User: How does the starting design sit on its target, a B-like cyclin from oak (Quercus), or possibly one domain of it?
Target: MIYTAIDNFYLTDEHLKNSSSRKDSIDEDTETTLRIYGCDLIQESGILLKLPEAVATGQVLFHRFYCKKSFDRFNVKKFAASCLWLASKLEKSPRKARQVLIVFHRIECRMENLPIEHLEIGSQKYHDLKTDLNRTERHILKEMGFKYHNLKTDIY
Starting minibinder: DVEEFLERFLKKLEDDEITDQDEIKDMLAEIIMAIFDEQEDDDDDDDDDDEEKILIKLLRLLFRFWVNGPSPDGIDKLKEIIRELLEYYKKKRR

The two are predicted to dock like this:
Amino acid sequence: MIYTAIDNFYLTDEHLKNSSSRKDSIDEDTETTLRIYGCDLIQESGILLKLPEAVATGQVLFHRFYCKKSFDRFNVKKFAASCLWLASKLEKSPRKARQVLIVFHRIECRMENLPIEHLEIGSQKYHDLKTDLNRTERHILKEMGFKYHNLKTDIY
Amino acid sequence: DVEEFLERFLKKLEDDEITDQDEIKDMLAEIIMAIFDEQEDDDDDDDDDDEEKILIKLLRLLFRFWVNGPSPDGIDKLKEIIRELLEYYKKKRR
């Protein structure tokens, strides 16, 4: 069961049937699992960032992005983070990249049952995560545009 | 260069030179990405950042265009927001 608010940019059966992931041979059960996982990441992160109103918006961005893009080629964790970051801006409660990255790092540690580790802002790991956040945000923005997006984005 | 792009985009919208809805979305997304690239290293927590408030208006409009397509009302709002952003940049340059 895919949970989406009916008045918040619902997905049609046609959109799900023709998703890019299905064309990449990711079956329906796997796609559904990844969609639930991504939505759970957005929800948990939104709670920790005190952005309850951005959760629904971020989940809409997430679902619409993956109607056009494949889970095989676009990492669910990275795009969940960027979806929430953009959603905070859309809901007029923007968070800084630093805040988003610290929260998602904490959630990753929690999900793996590892000790919660502080993400050092000057570290190479922080720099890499920030680069990923910016890169994935650009992919979402490009999908909102159109001209530079098709099934072969990595080629162009 | 963002200011020059904004002036050119506004002129094209005012002259009705852009009728392709994908071109409008592409140019709007390009502006938003350029401004995002400029601001991310640093802002402190300032609720009064006029640029960020205007950027959020642009982002919300791009999202609306993405979901529903551009409408004449949406394009009128886009022109208004671009004029607001140009005013901001003029004040910042002095």
């Amino acid at each position: 069961m895919i949970y989406t608010a009916i008045d918040n940019f619902y997905l049609t059966d046609e959109h799900l049937k023709n998703s890019s992931s299905r064309k990449d041979s990711i079956d329906e059960d796997t796609e559904t699992t990844l969609r639930i996982y991504g939505c759970d990441l957005i929800q948990e992160s939104g709670i920790l960032l005190k952005l309850p109103e951005a959760v629904a918006t971020g989940q809409v961005l997430f679902h619409r992005f993956y109607c056009k893009k494949s889970f095989d080629r676009f990492n669910v964790k990275k795009f969940a983070a960027s979806c929430l970051w953009l959603a905070s801006k859309l809901e007029k409660s923007p968070r800084k990249a630093r805040q988003v990255l610290i929260v998602f790092h904490r959630i990753e540690c929690r999900m793996e049952n590892l000790p919660i580790e502080h993400l050092e802002i000057g570290s190479q790991k922080y720099h890499d995560l920030k680069t990923d956040l910016n890169r994935t945000e650009r992919h979402i923005l490009k999908e909102m545009g159109f001209k530079y997006h098709n099934l072969k984005t990595d080629i162009y | 260069d963002v200011e020059e792009f904004l002036e050119r985009f506004l002129k094209k919208l005012e002259d009705d030179e852009i009728t392709d809805q994908d071109e409008i979305k592409d140019m709007l997304a390009e502006i938003i990405m350029a401004i995002f690239d400029e601001q991310e290293d640093d802002d402190d927590d300032d609720d009064d950042d006029d640029e960020e408030k205007i950027l959020i208006k642009l982002l919300r409009l791009l999202f609306r265009f993405w979901v529903n397509g551009p409408s004449p009302d949406g394009i009128d709002k886009l022109k208004e927001i671009i004029r607001e952003l140009l005013e901001y940049y003029k004040k910042k340059r002095r």

Model: Every structure and outcome here is computed from a predicted interface, not measured. The 94-residue binder engages mainly through helices 2 and 3. Helix 2 lies against the target's R138, L141 and K142, while helix 3 covers its L61, K89, L90 and M144. Each round is compared with the template, the best design so far.

User: What does A29->T do? This helix 2 alanine only grazes target L141 and G145.

Model: Computed binding is essentially unchanged, so the template stays. Threonine grazes the same residues, suggesting room for a slightly larger side chain. Binder W66 gains a hydrogen bond to the target's M144 backbone, while binder I32, F36 and L59 lose some packing.

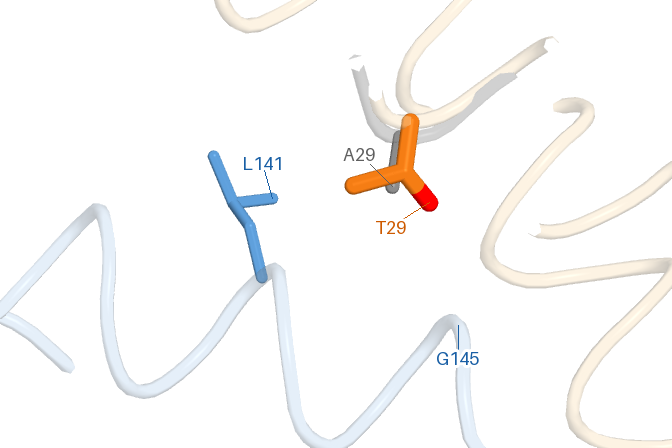
A29->T beside target L141 and G145, with the old side chain gray, the new one orange and target residues blue. Each close-up shows one of several predicted models, with close polar atoms joined by dashes; only those that persist from model to model count as bonds in the text.

User: What about E52->M, L59->W and W66->Y in helix 3? E52 touches target P94, and L59 touches L86, K89 and L90. W66 rests against L61, R64 and M144 and hydrogen-bonds to the R64 and E143 backbones.

Model: The combination is predicted to be severely damaging and is dropped. No reliable binding pose emerges. Tryptophan may crowd position 59, or tyrosine may cover less at 66, but no replacement can be singled out.

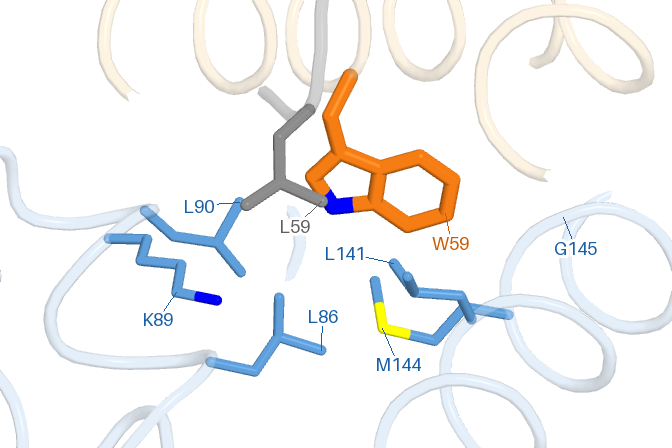
L59->W with target L86, K89, L90 and L141.

User: And D37->E, E40->Q and D41->N? D37 forms a salt bridge with target R138, E40 brushes W85, K130 and N134, and D41 brushes K130.

Model: They are predicted to be harmless but bring no gain, so the template stands. E37 only skims R138, Q40 skims N134, and N41 has no lasting partner. The salt bridge seems dispensable here.

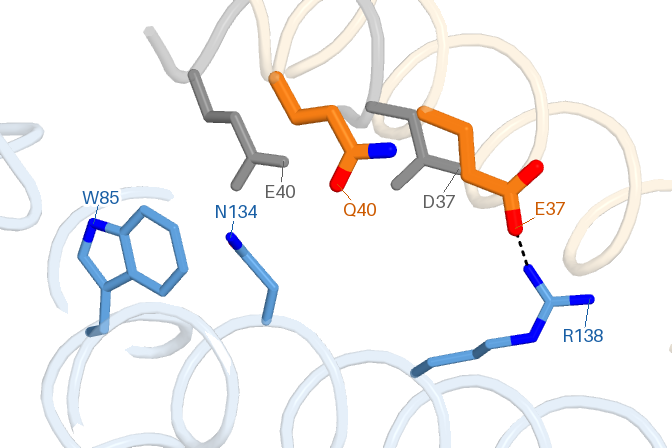
E40->Q and D37->E near target W85, N134 and R138.

User: F36, on helix 2, lies against target L86, K89, E137 and L141. How does F36->L fare?

Model: It scores above the template and takes its place. Leucine rests against target R138 instead, and binder L59 loses touch with L90. The smaller side chain may let the helix seat more comfortably, though the contacts alone don't explain the gain.

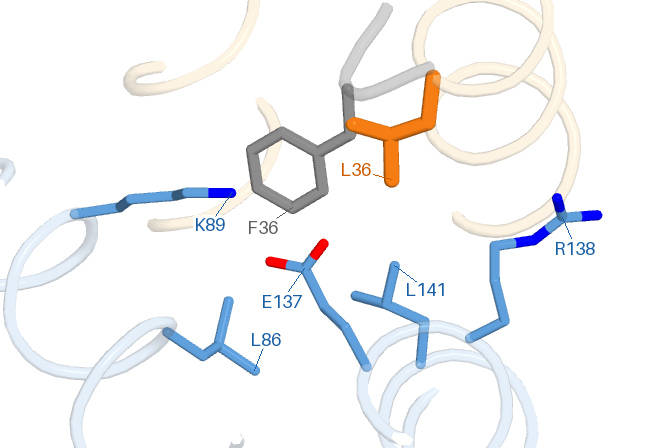
F36->L among target L86, K89, E137, R138 and L141.

User: What happens with I32->R? This helix 2 isoleucine touches target L141.

Model: Computed binding goes down sharply, and the replacement is discarded. The model finds no convincing pose. A long, positively charged side chain probably fits poorly beside a leucine, and it could also disturb the binder's own packing.

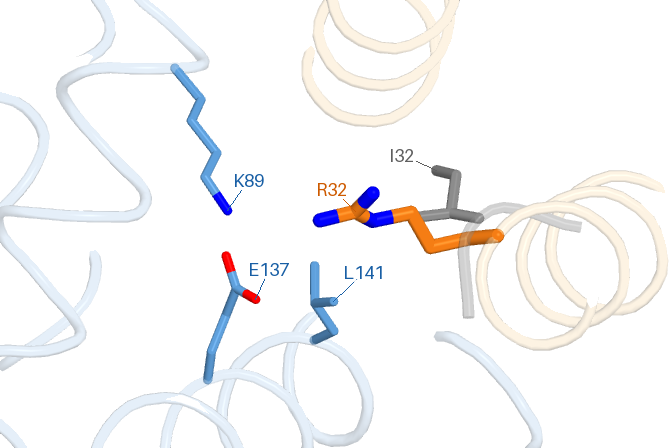
I32->R near target K89, E137 and L141.

User: Its neighbor M33 reaches target R138, L141 and K142. What does M33->A do?

Model: It is expected to reduce affinity, so methionine stays. Alanine holds on to R138 alone. Methionine's length likely lets it cover the leucine and the nonpolar stems of the charged residues together.

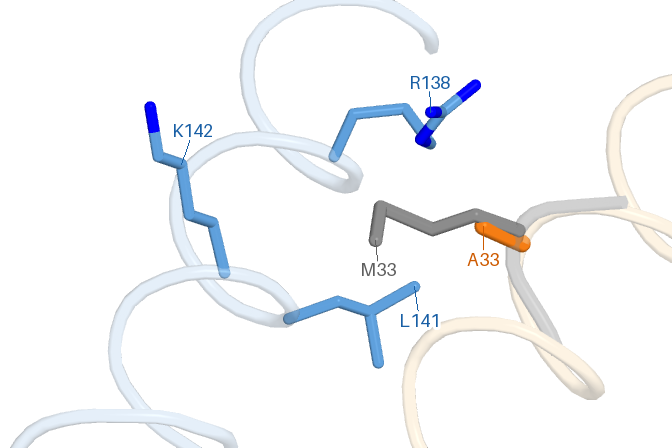
M33->A with target R138, L141 and K142.

User: How about R8->H, M27->S and I56->Y? The first two have no regular target contact, while I56, on helix 3, touches target K89 and P94.

Model: The variant scores level with the template and is not adopted. H8 and S27 remain off the interface, and Y56 keeps the isoleucine's partners. Position 56 appears open enough to take a ring without profiting from it.

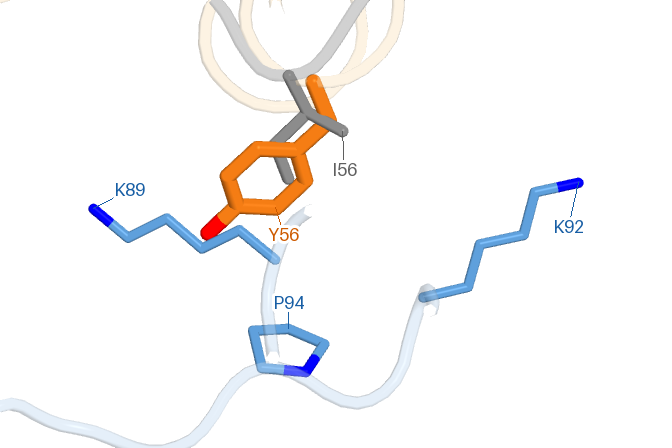
I56->Y beside target K89, K92 and P94.

User: What comes of F5->M, A29->T and E30->V? F5 and E30 have no persistent target partner, and A29 grazes target L141 and G145.

Model: Together they are expected to enhance affinity, and all three enter the template. M5 stays off the interface, T29 settles against target G145 and F146, and V30 also meets F146. Binder M33 picks up F146 while it and I32 lose L141. Binder L36 gains a backbone hydrogen bond to R138, E40 touches N134, and W66 loses its hydrogen bond to R64.

Nonpolar cover for F146 is a plausible cause. A29->T alone made no difference on an earlier template, but the credit can't be divided.

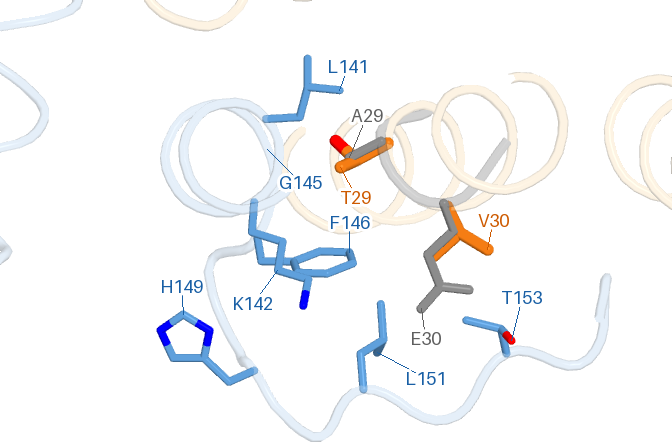
A29->T and E30->V near target L141, G145 and F146.

User: And D26->N, L62->P and F63->Q? D26 touches target F146. On helix 3, L62 touches M144, and F63 touches L90 and M144.

Model: This set scores far below the template and is rejected. It yields no trustworthy pose. Proline tends to break helices, and glutamine puts a polar group on a hydrophobic patch, so either could be responsible, although neither is tested alone.

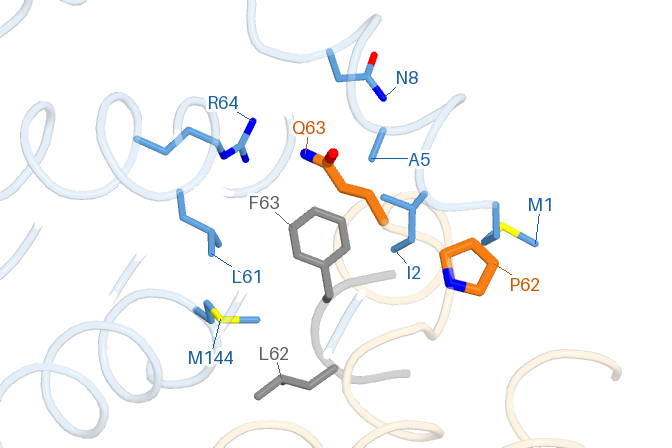
F63->Q and L62->P, overlaid on the template's pose, near target I2, L61, R64 and M144.

User: What about L59->M by itself? The leucine now contacts target L86 and K89.

Model: Computed binding goes up, and M59 joins the template. The pose shifts, with methionine lying against target L141. Binder M33 regains L141 and E52 forms a salt bridge with K89, while binder K25, M33 and E40 lose their packing with G145, F146 and N134, respectively. A flexible, unbranched side chain may allow a better fit around L141.

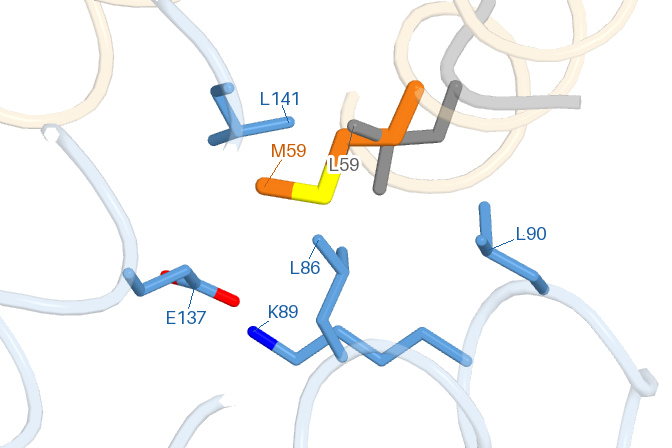
L59->M among target L86, K89, L90, E137 and L141.

User: How do R8->L, M27->A and E40->P fare? R8 and M27 lack stable target contacts, and E40 now forms a salt bridge with target R138.

Model: They are predicted to be tolerated, without benefit, and the template holds. L8 meets target I155, and A27 brushes it. P40 loses its partner, and binder E52 loses its bridge to K89. Either these bridges matter little or the new contact offsets them.

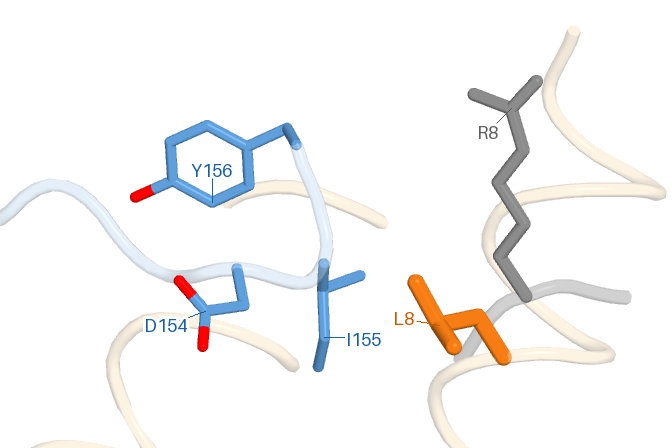
R8->L beside target D154, I155 and Y156.

User: D26, on helix 2, leans on target F146. What does D26->G do?

Model: Predicted affinity hardly moves, so aspartate stays. The pose shifts, glycine only skims target G145 and F146, and binder E52 again loses its bridge. The aspartate side chain apparently contributes little.

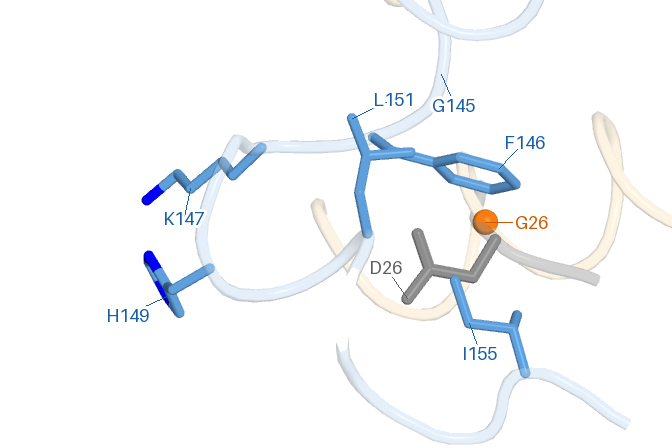
D26->G near target G145, F146 and K147.

User: And D43->E, at a loop position with no regular target contact?

Model: It is predicted to be neutral and is not kept. Glutamate finds no lasting partner either, as might be expected when the same charge is merely extended in a loop.

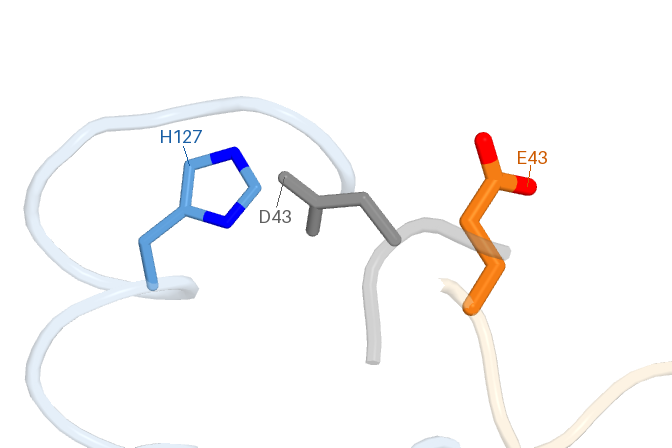
D43->E with target H127.

User: What if D43->E comes with L62->Y and W66->Y? D43 is free of the target, L62 touches target M144, and W66 touches L61, R64 and M144.

Model: That is predicted to be very harmful, leaving the template in place. E43 brushes target K130. Y62 lies against L141, M144 and G145 and hydrogen-bonds to the L141 and G145 backbones. Y66 keeps M144 and hydrogen-bonds to R64 but loses L61. Binder R60 gains a hydrogen bond to the L90 backbone, while M59 loses L141 and E52 its bridge.

Since D43->E alone is neutral, suspicion falls on one or both tyrosines. The new hydrogen bonds seemingly can't make up for disturbed hydrophobic packing.

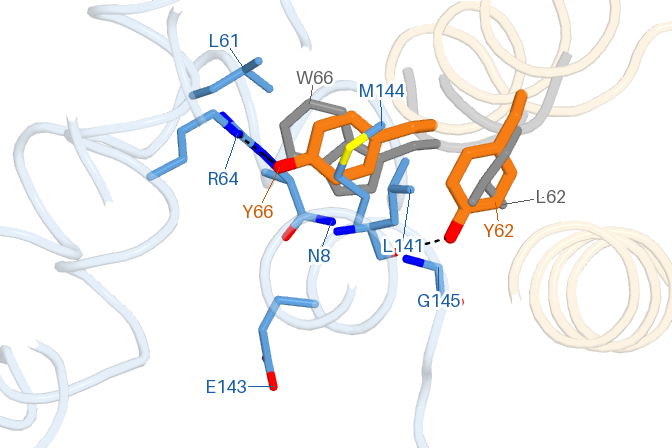
W66->Y and L62->Y around target L61, R64, L141, M144 and G145.

User: What about D22->E? This helix 2 aspartate has no consistent target partner.

Model: Computed binding stays about the same, as does the template. Glutamate just reaches target K147, probably too lightly to matter.

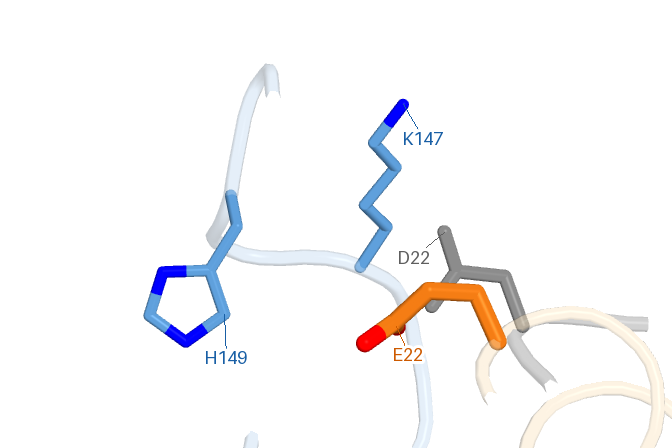
D22->E near target K147 and H149.

User: How do E40->P, K53->Q and I56->L compare? E40 pairs with target R138, K53 has no regular contact, and I56 touches target K89.

Model: The variant scores on a par with the template and is set aside. L56 keeps K89, P40 and Q53 have no firm partners, and binder E52 loses its bridge. This again suggests that the salt bridges from 40 and 52 are optional.

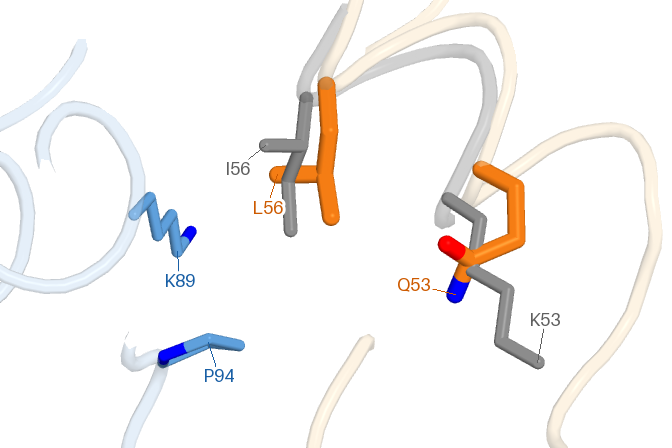
I56->L and K53->Q near target K89 and P94.

User: And K25->F, D37->E and D43->E? K25, on helix 2, grazes target G145, D37 forms a salt bridge with R138, and D43 has no steady partner.

Model: Computed binding goes down, so none is carried forward. F25 presses against target G145, E37 only skims R138, E43 brushes K130, and binder R60 hydrogen-bonds to the L90 backbone. Both glutamate replacements are tolerated in earlier rounds, which makes the bulky ring a suspect, but the weakened R138 pairing may matter more on this template.

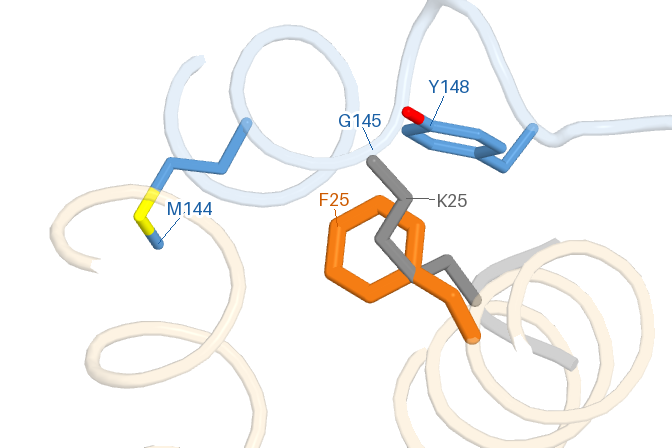
K25->F beside target M144, G145 and Y148.

User: What do D37->L, D43->N and E52->Y do? D37 and E52 form salt bridges with target R138 and K89, while D43 makes no regular contact.

Model: They are expected to leave affinity much as it is, and the template is retained. L37 rests against target R138, Y52 hydrogen-bonds to K89, and N43 stays free. Binder D22 gains contact with K147, while L36 loses its hydrogen bond to R138. Uncharged contacts apparently can stand in for these bridges.

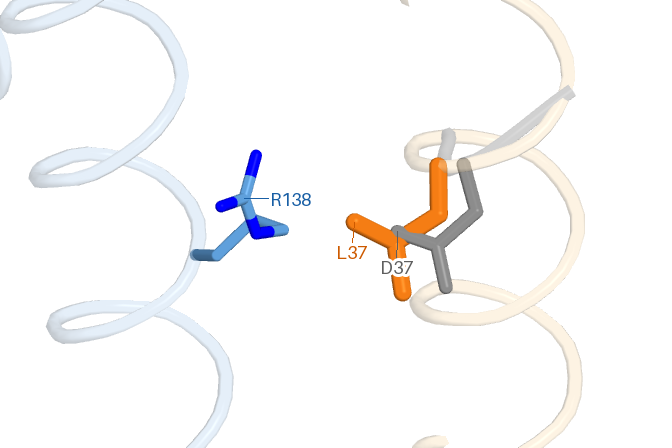
D37->L beside target R138.

User: Which design comes out best overall?

Model: The template carrying F5->M, A29->T, E30->V, F36->L and L59->M. It scores far above the starting design, with a confidently predicted interface.
Final sequence: DVEEMLERFLKKLEDDEITDQDEIKDMLTVIIMAILDEQEDDDDDDDDDDEEKILIKLMRLLFRFWVNGPSPDGIDKLKEIIRELLEYYKKKRR

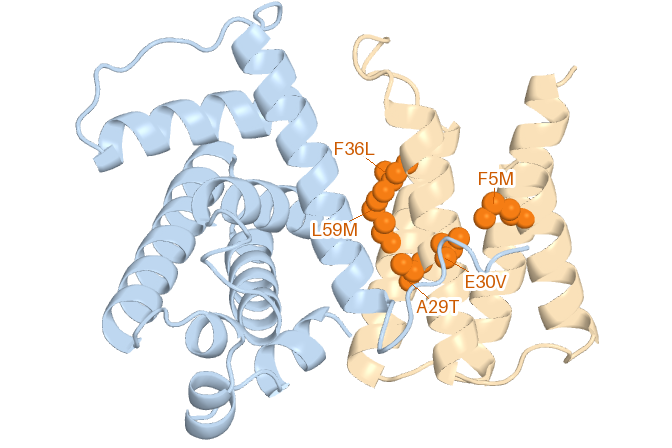
The final complex, with the target pale blue, the binder pale orange and side chains that differ from the start as orange spheres.

User: What does this target want from a binder?

Model: The predictions favor well-fitted nonpolar side chains over the target's L141, M144 and F146. On binder helix 2, that means isoleucine rather than arginine at 32, a long methionine at 33 and leucine rather than phenylalanine at 36. T29 and V30 cover F146, though their benefit appears only jointly, alongside M5.

On helix 3, they favor a flexible methionine at 59 against target L141. They also support keeping L62, F63 and W66 around target M144, with the two rings reaching L61, although that evidence comes from combined replacements.

Binder positions 22, 26, 43 and 56 look permissive, and the salt bridges from 37, 40 and 52 to target R138 and K89 seem replaceable. The predictions warn against a positive charge at 32 or trimming 33 to alanine and, less certainly, against a ring at 25, tryptophan at 59, and proline or polar groups at 62, 63 and 66.